Side-chain swaps in an antibody Fv against an Asgard group glutaredoxin family protein

Target, a glutaredoxin family protein from the Asgard group (possibly one domain of it): MHENLDFVKEDGEKNPCDIQVYALSTCGFCKRGLDFLRNNKITFRYIYVDQLKPDQRMKIKRDLRDKFEERLGFPFVVIDGGDKVLVGFTENKWKVAFLEA

Starting Fv, numbered sequentially along the heavy (H:) and light (L:) chains, whose prefixes distinguish its residues from the target's: VH: EVQLQESGPSLVKPSQTLSLTCSVTGVSINSHHSNWIRKFPGNKFEYMGYIRSWGEAYYNPSLKSRISFTRDTSKNQFYLKLNSVTTEDTATYYCAILKLAIWGAGTTVTVSS VL: DVVMTQSPVSLPVSLGDQASISCRSSQSLLDEDFPIELHWFLQKPGQSPKLLIYKVSNRASGVPDRFSGSGSGTDFTFKISRVEAEDLGVYFCFQKSHNPYTFGGGTKLEIK

Structure prediction before any mutation:
């Protein structure tokens, strides 16, 4: 999703699914989520939505809400091109999604 | 073309568990959130919650201790389970795909001894 | 929870009259980034609810232009410019701006 955006890829030892993280650079929960993926050596890609141009940031927010019917919260994680999402960092949900699958 | 149909018991005794099924045709439950809503006597609606297109549920906090949602994607069905019912749970229960503005016909459940 | 208060509870009208229904929320439904998720439904006896107006003022597909909605913040209005017999039933406002989603108490439109 949003394949035309410059997501930053971080390679890890595990690649359980395609993980796209939409984050805010100033958000503590976003840092915790990214660090969870890093500490568990999981491959992912991310983008800081707050560092994009306002038009582009708003388009991303609308696209995510329209496609997934979710109230936006960050980090917003799109799994396997949209098969499911995680909204916000909840350690137990992230363990189930990325470590127990 | 898209249709939703509720099914289940019309009478449940107090303290028992209410179980309802929503059968969906014309659209996949993997494409949209699936909703449960009930209408009490006197035209009072209560939004009960939804199960997300990927299977994770949101429950109205007022019901969270008693309610659970599940689904069977192979049958294109989703389910409501409401535990420990009382006469105050007597209502018409609707399933809905709210993004498409499509509701089932509703099923009336009476909780009585 | 956001409480949605509708008035009147009952609205008797003659055919051809204008009807006006008020809906007030206990909290603002304004969102900085997204349209207000305030919707209007009609439920006729023995039928499923039918969406008439979505996001305050947009008519759903196939809904006649005699139906309209307006408002912002906490105050919303639904109007029928010329009531027809097929318009009878109970009208509900419904908000999806805050979880849990909540409905107004309903307004019964009836012919006098």
């Amino acid at each position: 999703m949003h394949e035309n955006l410059d997501f930053v890829k971080e390679d890890g030892e595990k690649n359980p699914c395609d993980i796209q993280v939409y984050a805010l650079s100033t958000c503590g929960f976003c840092k915790r989520g990214l660090d969870f993926l890093r500490n568990n050596k999981i491959t992912f890609r991310y983008i800081y939505v707050d560092q994009l141009k306002p038009d582009q940031r708003m388009k991303i927010k609308r696209d995510l809400r329209d496609k997934f019917e979710e109230r936006l919260g960050f980090p917003f994680v799109v799994i396997d091109g949209g098969d499911k999402v995680l909204v916000g960092f909840t350690e137990n949900k992230w363990k189930v999604a990325f470590l127990e699958a | 073309e898209v249709q939703l149909q509720e099914s289940g018991p019309s009478l449940v005794k107090p303290s028992q568990t209410l179980s309802l099924t929503c059968s969906v045709t014309g659209v996949s439950i993997n494409s949209h959130h699936s909703n449960w809503i009930r209408k009490f006597p006197g035209n009072k609606f209560e939004y009960m919650g939804y199960i997300r297109s990927w299977g994770e549920a949101y429950y109205n906090p007022s019901l969270k201790s008693r309610i659970s949602f599940t689904r069977d994607t192979s049958k294109n069905q989703f389910y409501l389970k409401l535990n420990s019912v009382t006469t105050e749970d007597t209502a018409t229960y609707y399933c809905a795909i709210l993004k498409l503005a499509i509701w089932g016909a509703g099923t009336t459940v009476t909780v009585s001894s | 929870d956001v409480v949605m208060t509708q008035s009147p509870v009952s609205l008797p009208v003659s055919l051809g009259d204008q009807a006006s229904i008020s809906c007030r929320s206990s909290q603002s439904l304004l969102d900085e980034d997204f349209p207000i998720e305030l919707h209007w439904f009609l439920q006729k006896p023995g039928q499923s609810p039918k969406l008439l107006i979505y996001k305050v003022s947009n008519r759903a597909s196939g809904v006649p232009d005699r139906f309209s909605g307006s408002g912002s913040g906490t105050d919303f209005t639904f109007k029928i410019s010329r009531v027809e017999a097929e318009d009878l039933g109970v009208y509900f406002c419904f908000q999806k701006s805050h979880n849990p989603y909540t409905f107004g108490g309903g307004t019964k439109l009836e012919i006098k």

All structures and outcomes here were computed, and none was checked by experiment.

Relative to the starting sequence, H:K99R in CDR-H3 was predicted to bind about the same. H:Lys99 hydrogen-bonded to the backbone of Asp66 and lay against Glu69. Arginine kept both contacts and the positive charge, adding only some packing with Asp66. The parent sequence was unchanged.

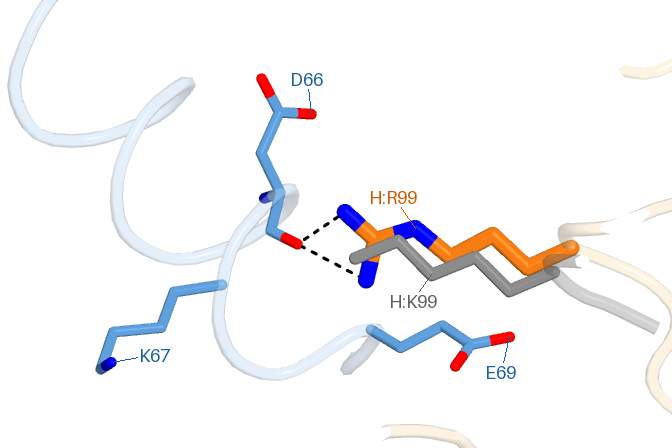
H:K99R near Asp66 and Glu69, with the old side chain in gray, the new one in orange and target residues in blue. Dashes in these pictures mark polar contacts in a single prediction; a bond that most other predictions lack is treated as absent in the text.

H:W54F in CDR-H2 was predicted to reduce affinity sharply. H:Trp54 rested on Phe68, Glu70, Lys84 and Val85, whereas the mutant could not be placed reliably on the target. The smaller phenyl ring presumably could not cover the surface that the indole spanned. Tryptophan stayed.

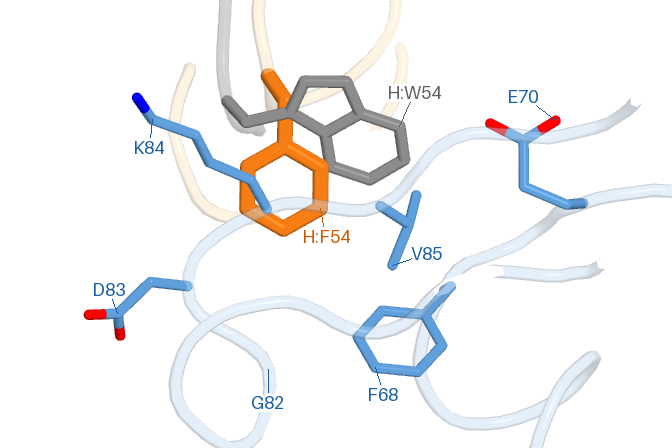
H:W54F with Phe68, Glu70, Lys84 and Val85.

The modelled outcome of H:K99E was a large loss of binding. No dependable complex emerged. Glutamate cannot donate the hydrogen bond that lysine and arginine gave the Asp66 backbone, and it was likely repelled by Asp66 and Glu69. The swap was dropped.

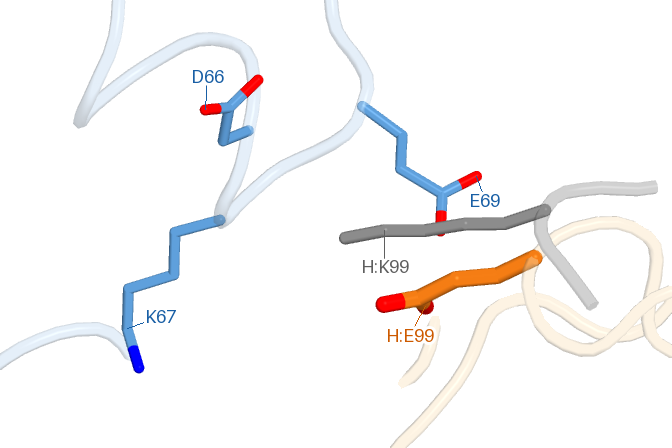
H:K99E beside Asp66 and Glu69.

The mutant bearing L:S97L in CDR-L3 outperformed the parent sequence in predicted binding. Serine only grazed Arg71, while leucine packed against it, plausibly using the hydrocarbon stretch of the arginine side chain. L:Asp31 also gained salt bridges to Arg65 and Arg71, and L:Glu37 lost its bridge to Arg65. This mutant became the parent sequence.

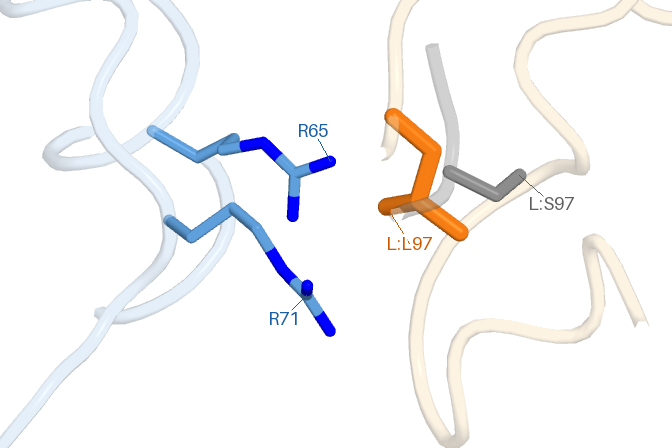
L:S97L with Arg65 and Arg71.

For H:S53Y in CDR-H2, the computed effect on binding was positive. Serine had made no lasting contact. Tyrosine reached Phe68 and hydrogen-bonded to the Gly82 backbone, a pairing that suits an aromatic ring with a polar tip. H:Trp54 gave up its own contact with Phe68, and H:His32 gained a hydrogen bond to Glu69. The swap was carried forward.

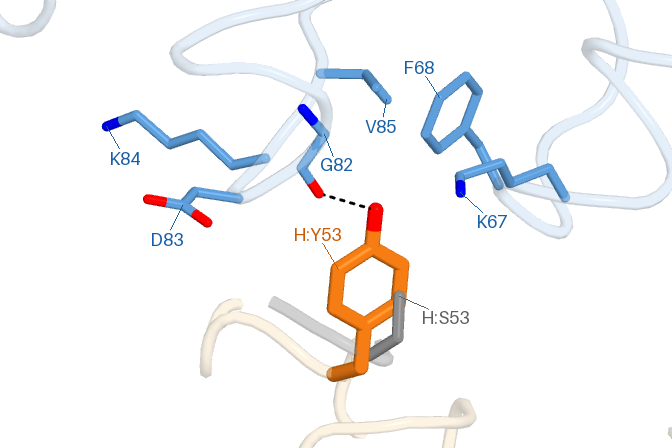
H:S53Y with Phe68 and Gly82.

Relative to the parent sequence, the combination of H:R52N, H:Y53L, L:D31N and L:L97S was predicted to bind far worse. It yielded no trustworthy binding geometry. The swaps removed the charges that paired H:Arg52 with Glu70 and L:Asp31 with Arg65 and Arg71, the tyrosine that met Phe68 and Gly82, and the leucine against Arg71. This mutant alone could not apportion the damage, and it was discarded.

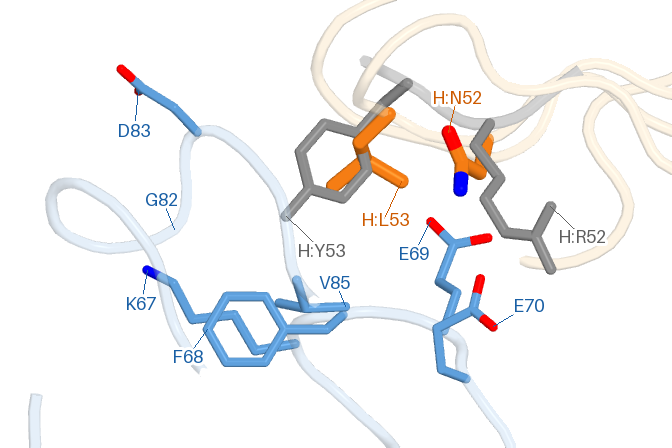
H:Y53L and H:R52N laid onto the earlier design's pose, near Phe68, Glu70 and Gly82.

H:K99R, now tried alongside L:Leu97 and H:Tyr53, was predicted to reduce affinity. Arginine reproduced the lysine's contacts with the Asp66 backbone and Glu69, but the hydrogen bond from H:His32 to Glu69 disappeared. The first parent sequence had lacked that bond, which may explain why the same swap cost nothing there. Lysine was retained.

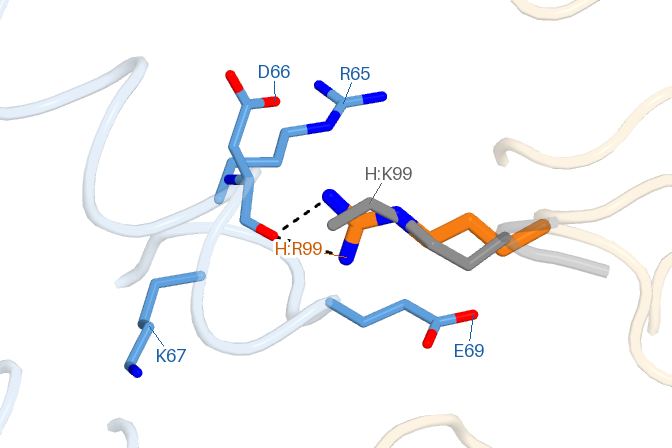
H:K99R with Asp66 and Glu69.

The modelled outcome of H:R52N alone, in CDR-H2, was a severe loss of binding. H:Arg52 had lain along Glu70 and formed a salt bridge with it. With the shorter, neutral asparagine, the Fv found no convincing placement, suggesting that Glu70 needed a long, positive partner. This swap could by itself have accounted for the earlier combination's result. Arginine stayed.

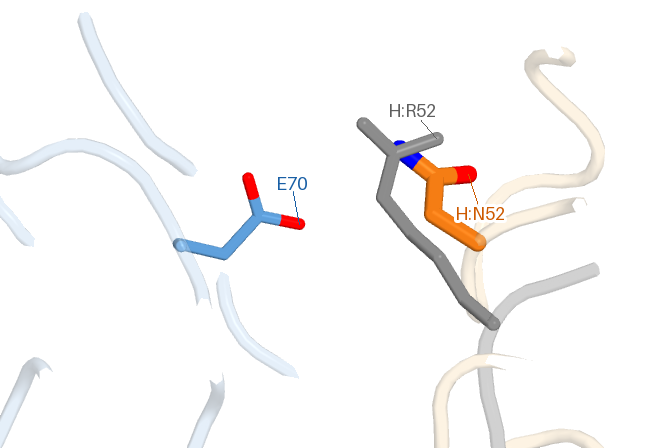
H:R52N next to Glu70.

The mutant bearing L:F34L in CDR-L1 surpassed the parent sequence in predicted binding. Phenylalanine touched Lys61, Arg62, Arg65 and Leu72, and leucine kept all but Arg65. L:Asp33 gained a salt bridge to Arg57 and packing with Lys61, and L:Pro35 met Arg62, although L:Asp31 lost its bridge to Arg71. A smaller hydrophobic side chain may have let the loop settle closer to the target helix. The swap joined the parent sequence.

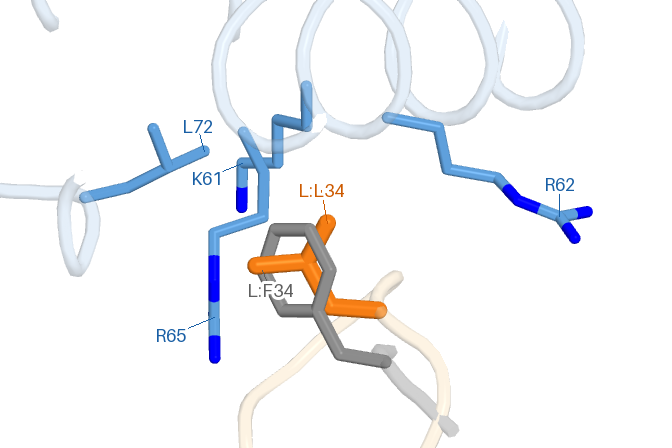
L:F34L among Lys61, Arg62, Arg65 and Leu72.

For H:Y50F, H:Y53L, L:E32A and L:L34I together, the computed effect on binding was strongly negative. The complex could not be modelled with confidence. In the parent sequence, H:Tyr50 brushed Glu70, H:Tyr53 engaged Phe68 and Gly82, L:Glu32 bridged to Lys61, and L:Leu34 sat against Lys61, Arg62 and Leu72. Losing hydroxyls, a ring and a charge while reshaping the leucine could have hurt in several ways, so no single swap could be blamed. None was kept.

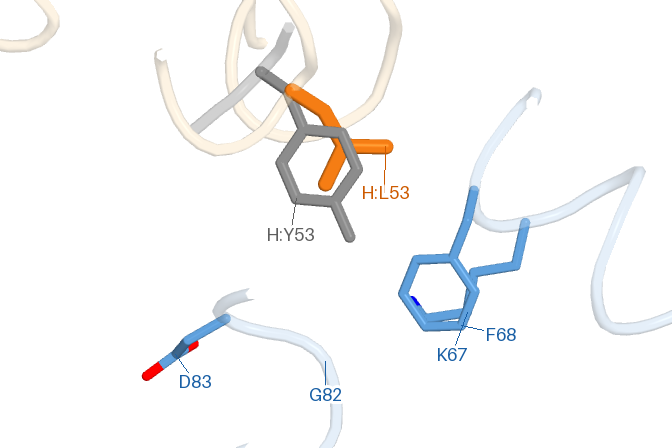
H:Y53L with Phe68 and Gly82.

Relative to the parent sequence, the reversion H:Y53S was predicted to bind worse. The Phe68 packing and the Gly82 hydrogen bond both vanished, and serine made no stable contact in their place. This supported the inference that the position needed tyrosine's reach, and H:Tyr53 remained.

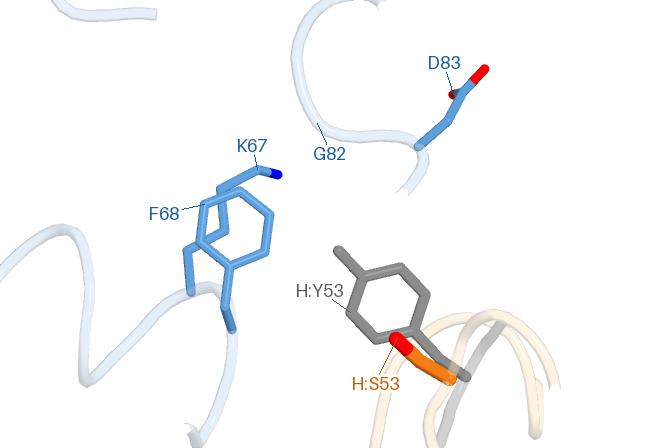
H:Y53S near Phe68 and Gly82.

L:L34R was predicted to reduce affinity greatly. Arginine left the leucine's place against Lys61, Arg62 and Leu72, formed a salt bridge with Asp66, and pressed against the like-charged Arg65. The bridges from L:Glu32 to Lys61 and from L:Asp33 to Arg57 were lost, as was the L:Pro35 contact with Arg62. A positive charge in this basic patch apparently disturbed the loop more than the new bridge could repay. Leucine was retained.

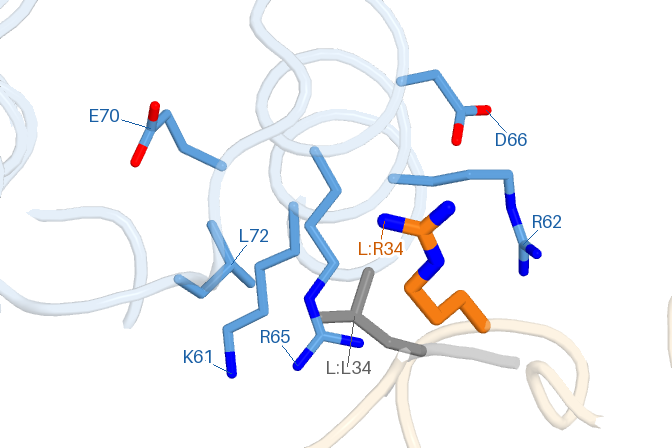
L:L34R with Lys61, Arg62, Arg65, Asp66 and Leu72.

The modelled outcome of H:S34Q, H:K99R, L:D31E and L:P35Q together was an improvement in binding. L:Glu31 bridged to both Arg65 and Arg71, where the shorter aspartate had reached only Arg65. L:Gln35 lay against Arg62 as proline had, and H:Gln34 in CDR-H1, like serine, made no persistent contact. H:Arg99 kept the Asp66 backbone bond and Glu69 packing, but lacked the salt bridge to Asp66 that lysine made in this parent sequence.

Elsewhere, H:Tyr53 added packing with Gly82, H:His33 lost its bond to the Phe68 backbone, L:Glu32 lost its bridge to Lys61, and L:Glu37 came close to the like-charged Asp66. The reach of L:Glu31 was a plausible contributor, but no mutant isolated the source of the gain. All four swaps were carried forward.

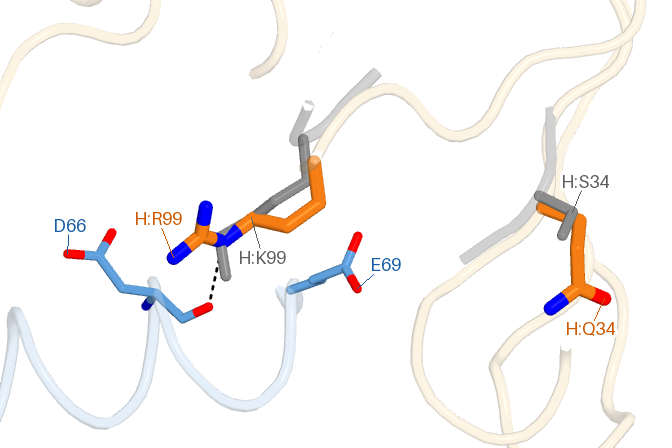
H:K99R and H:S34Q, with Asp66 and Glu69.

The mutant bearing L:L34I underperformed the parent sequence in predicted binding. Leucine here contacted Lys61, Arg62, Arg65 and Leu72, while isoleucine held only Arg65 and Leu72. The two are isomers, so branching nearer the backbone probably made the poorer fit. Leucine stayed.

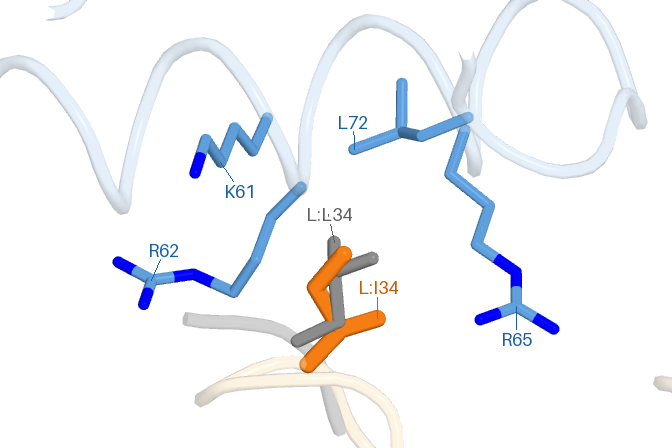
L:L34I among Lys61, Arg62, Arg65 and Leu72.

For L:K55R in CDR-L2, the computed effect on binding was roughly flat. Arginine preserved the lysine's salt bridge to Asp66 but approached the positive Arg65. L:Gln35 gained hydrogen bonds to Arg62 and Arg65, while H:Glu56 lost its bridge to Lys93. These changes may have cancelled, and the parent sequence stood.

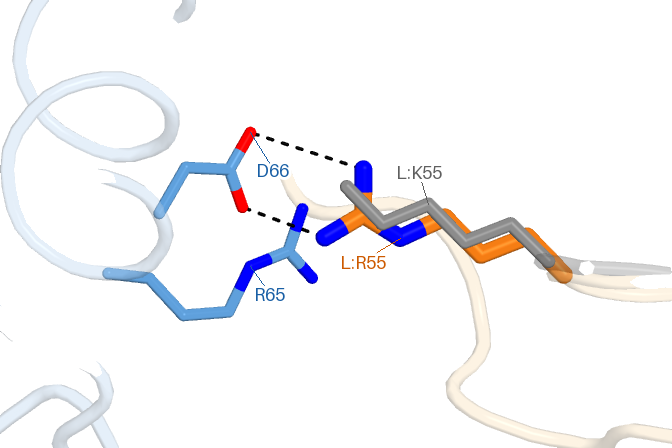
L:K55R between Arg65 and Asp66.

Relative to the parent sequence, L:K55E was predicted to bind about the same. Glutamate traded the Asp66 bridge for bridges to Arg62 and Arg65, and sat near the like-charged Asp66. L:Gln35 gained a hydrogen bond to Arg62, and L:Glu37 moved clear of Asp66. Hydrogen bonds from the L:Asp33 backbone to Arg62 and from L:His98 to Arg71 were lost. Either charge seemed to find both a partner and a repulsion here. The swap was not adopted.

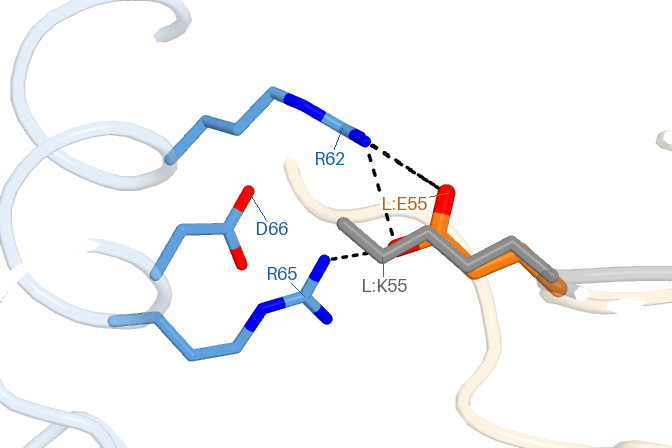
L:K55E with Arg62, Arg65 and Asp66.

The best design carried H:S34Q, H:S53Y, H:K99R, L:D31E, L:F34L, L:P35Q and L:S97L. It was predicted to bind far better than the start, with a confidently modelled interface.

Its sequence was: VH: EVQLQESGPSLVKPSQTLSLTCSVTGVSINSHHQNWIRKFPGNKFEYMGYIRYWGEAYYNPSLKSRISFTRDTSKNQFYLKLNSVTTEDTATYYCAILRLAIWGAGTTVTVSS VL: DVVMTQSPVSLPVSLGDQASISCRSSQSLLEEDLQIELHWFLQKPGQSPKLLIYKVSNRASGVPDRFSGSGSGTDFTFKISRVEAEDLGVYFCFQKLHNPYTFGGGTKLEIK

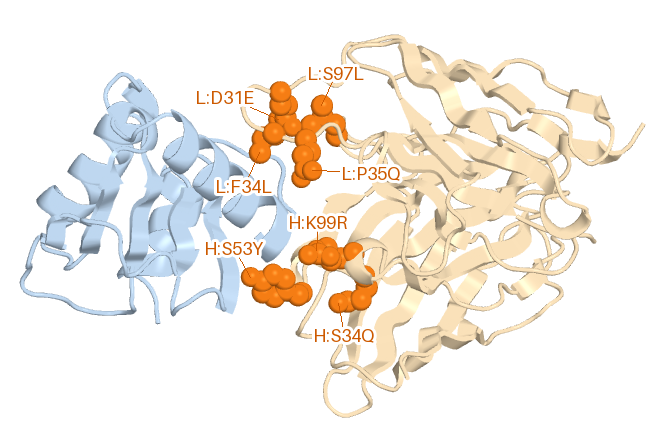
The whole final complex, with the target in pale blue, the binder in pale orange and side chains that differ from the start as orange spheres.

On the heavy chain, the predictions favored positive side chains facing the target's acidic stretch: H:Arg52 against Glu70, and lysine or arginine at H:99 by Asp66 and Glu69, with the choice depending on the surrounding sequence. They also favored large aromatics, with H:Tyr53 reaching Phe68 and Gly82 and H:Trp54 covering Glu70, Lys84 and Val85. H:His33 hydrogen-bonded to Glu69 and Glu70, and H:Glu56 paired with Lys93, though neither was varied.

On the light chain, the predictions favored leucine at L:34, among Lys61, Arg62, Arg65 and Leu72, and at L:97, against Arg71. Acidic side chains complemented this basic face, with L:Glu31 bridging to Arg65 and Arg71 and L:Asp33 to Arg57 and Lys61, although their separate contributions were untested. L:55 accepted either charge. The predictions argued against shrinking the aromatics at H:53 and H:54, removing the arginine at H:52, placing an acid at H:99, and putting isoleucine or, especially, arginine at L:34.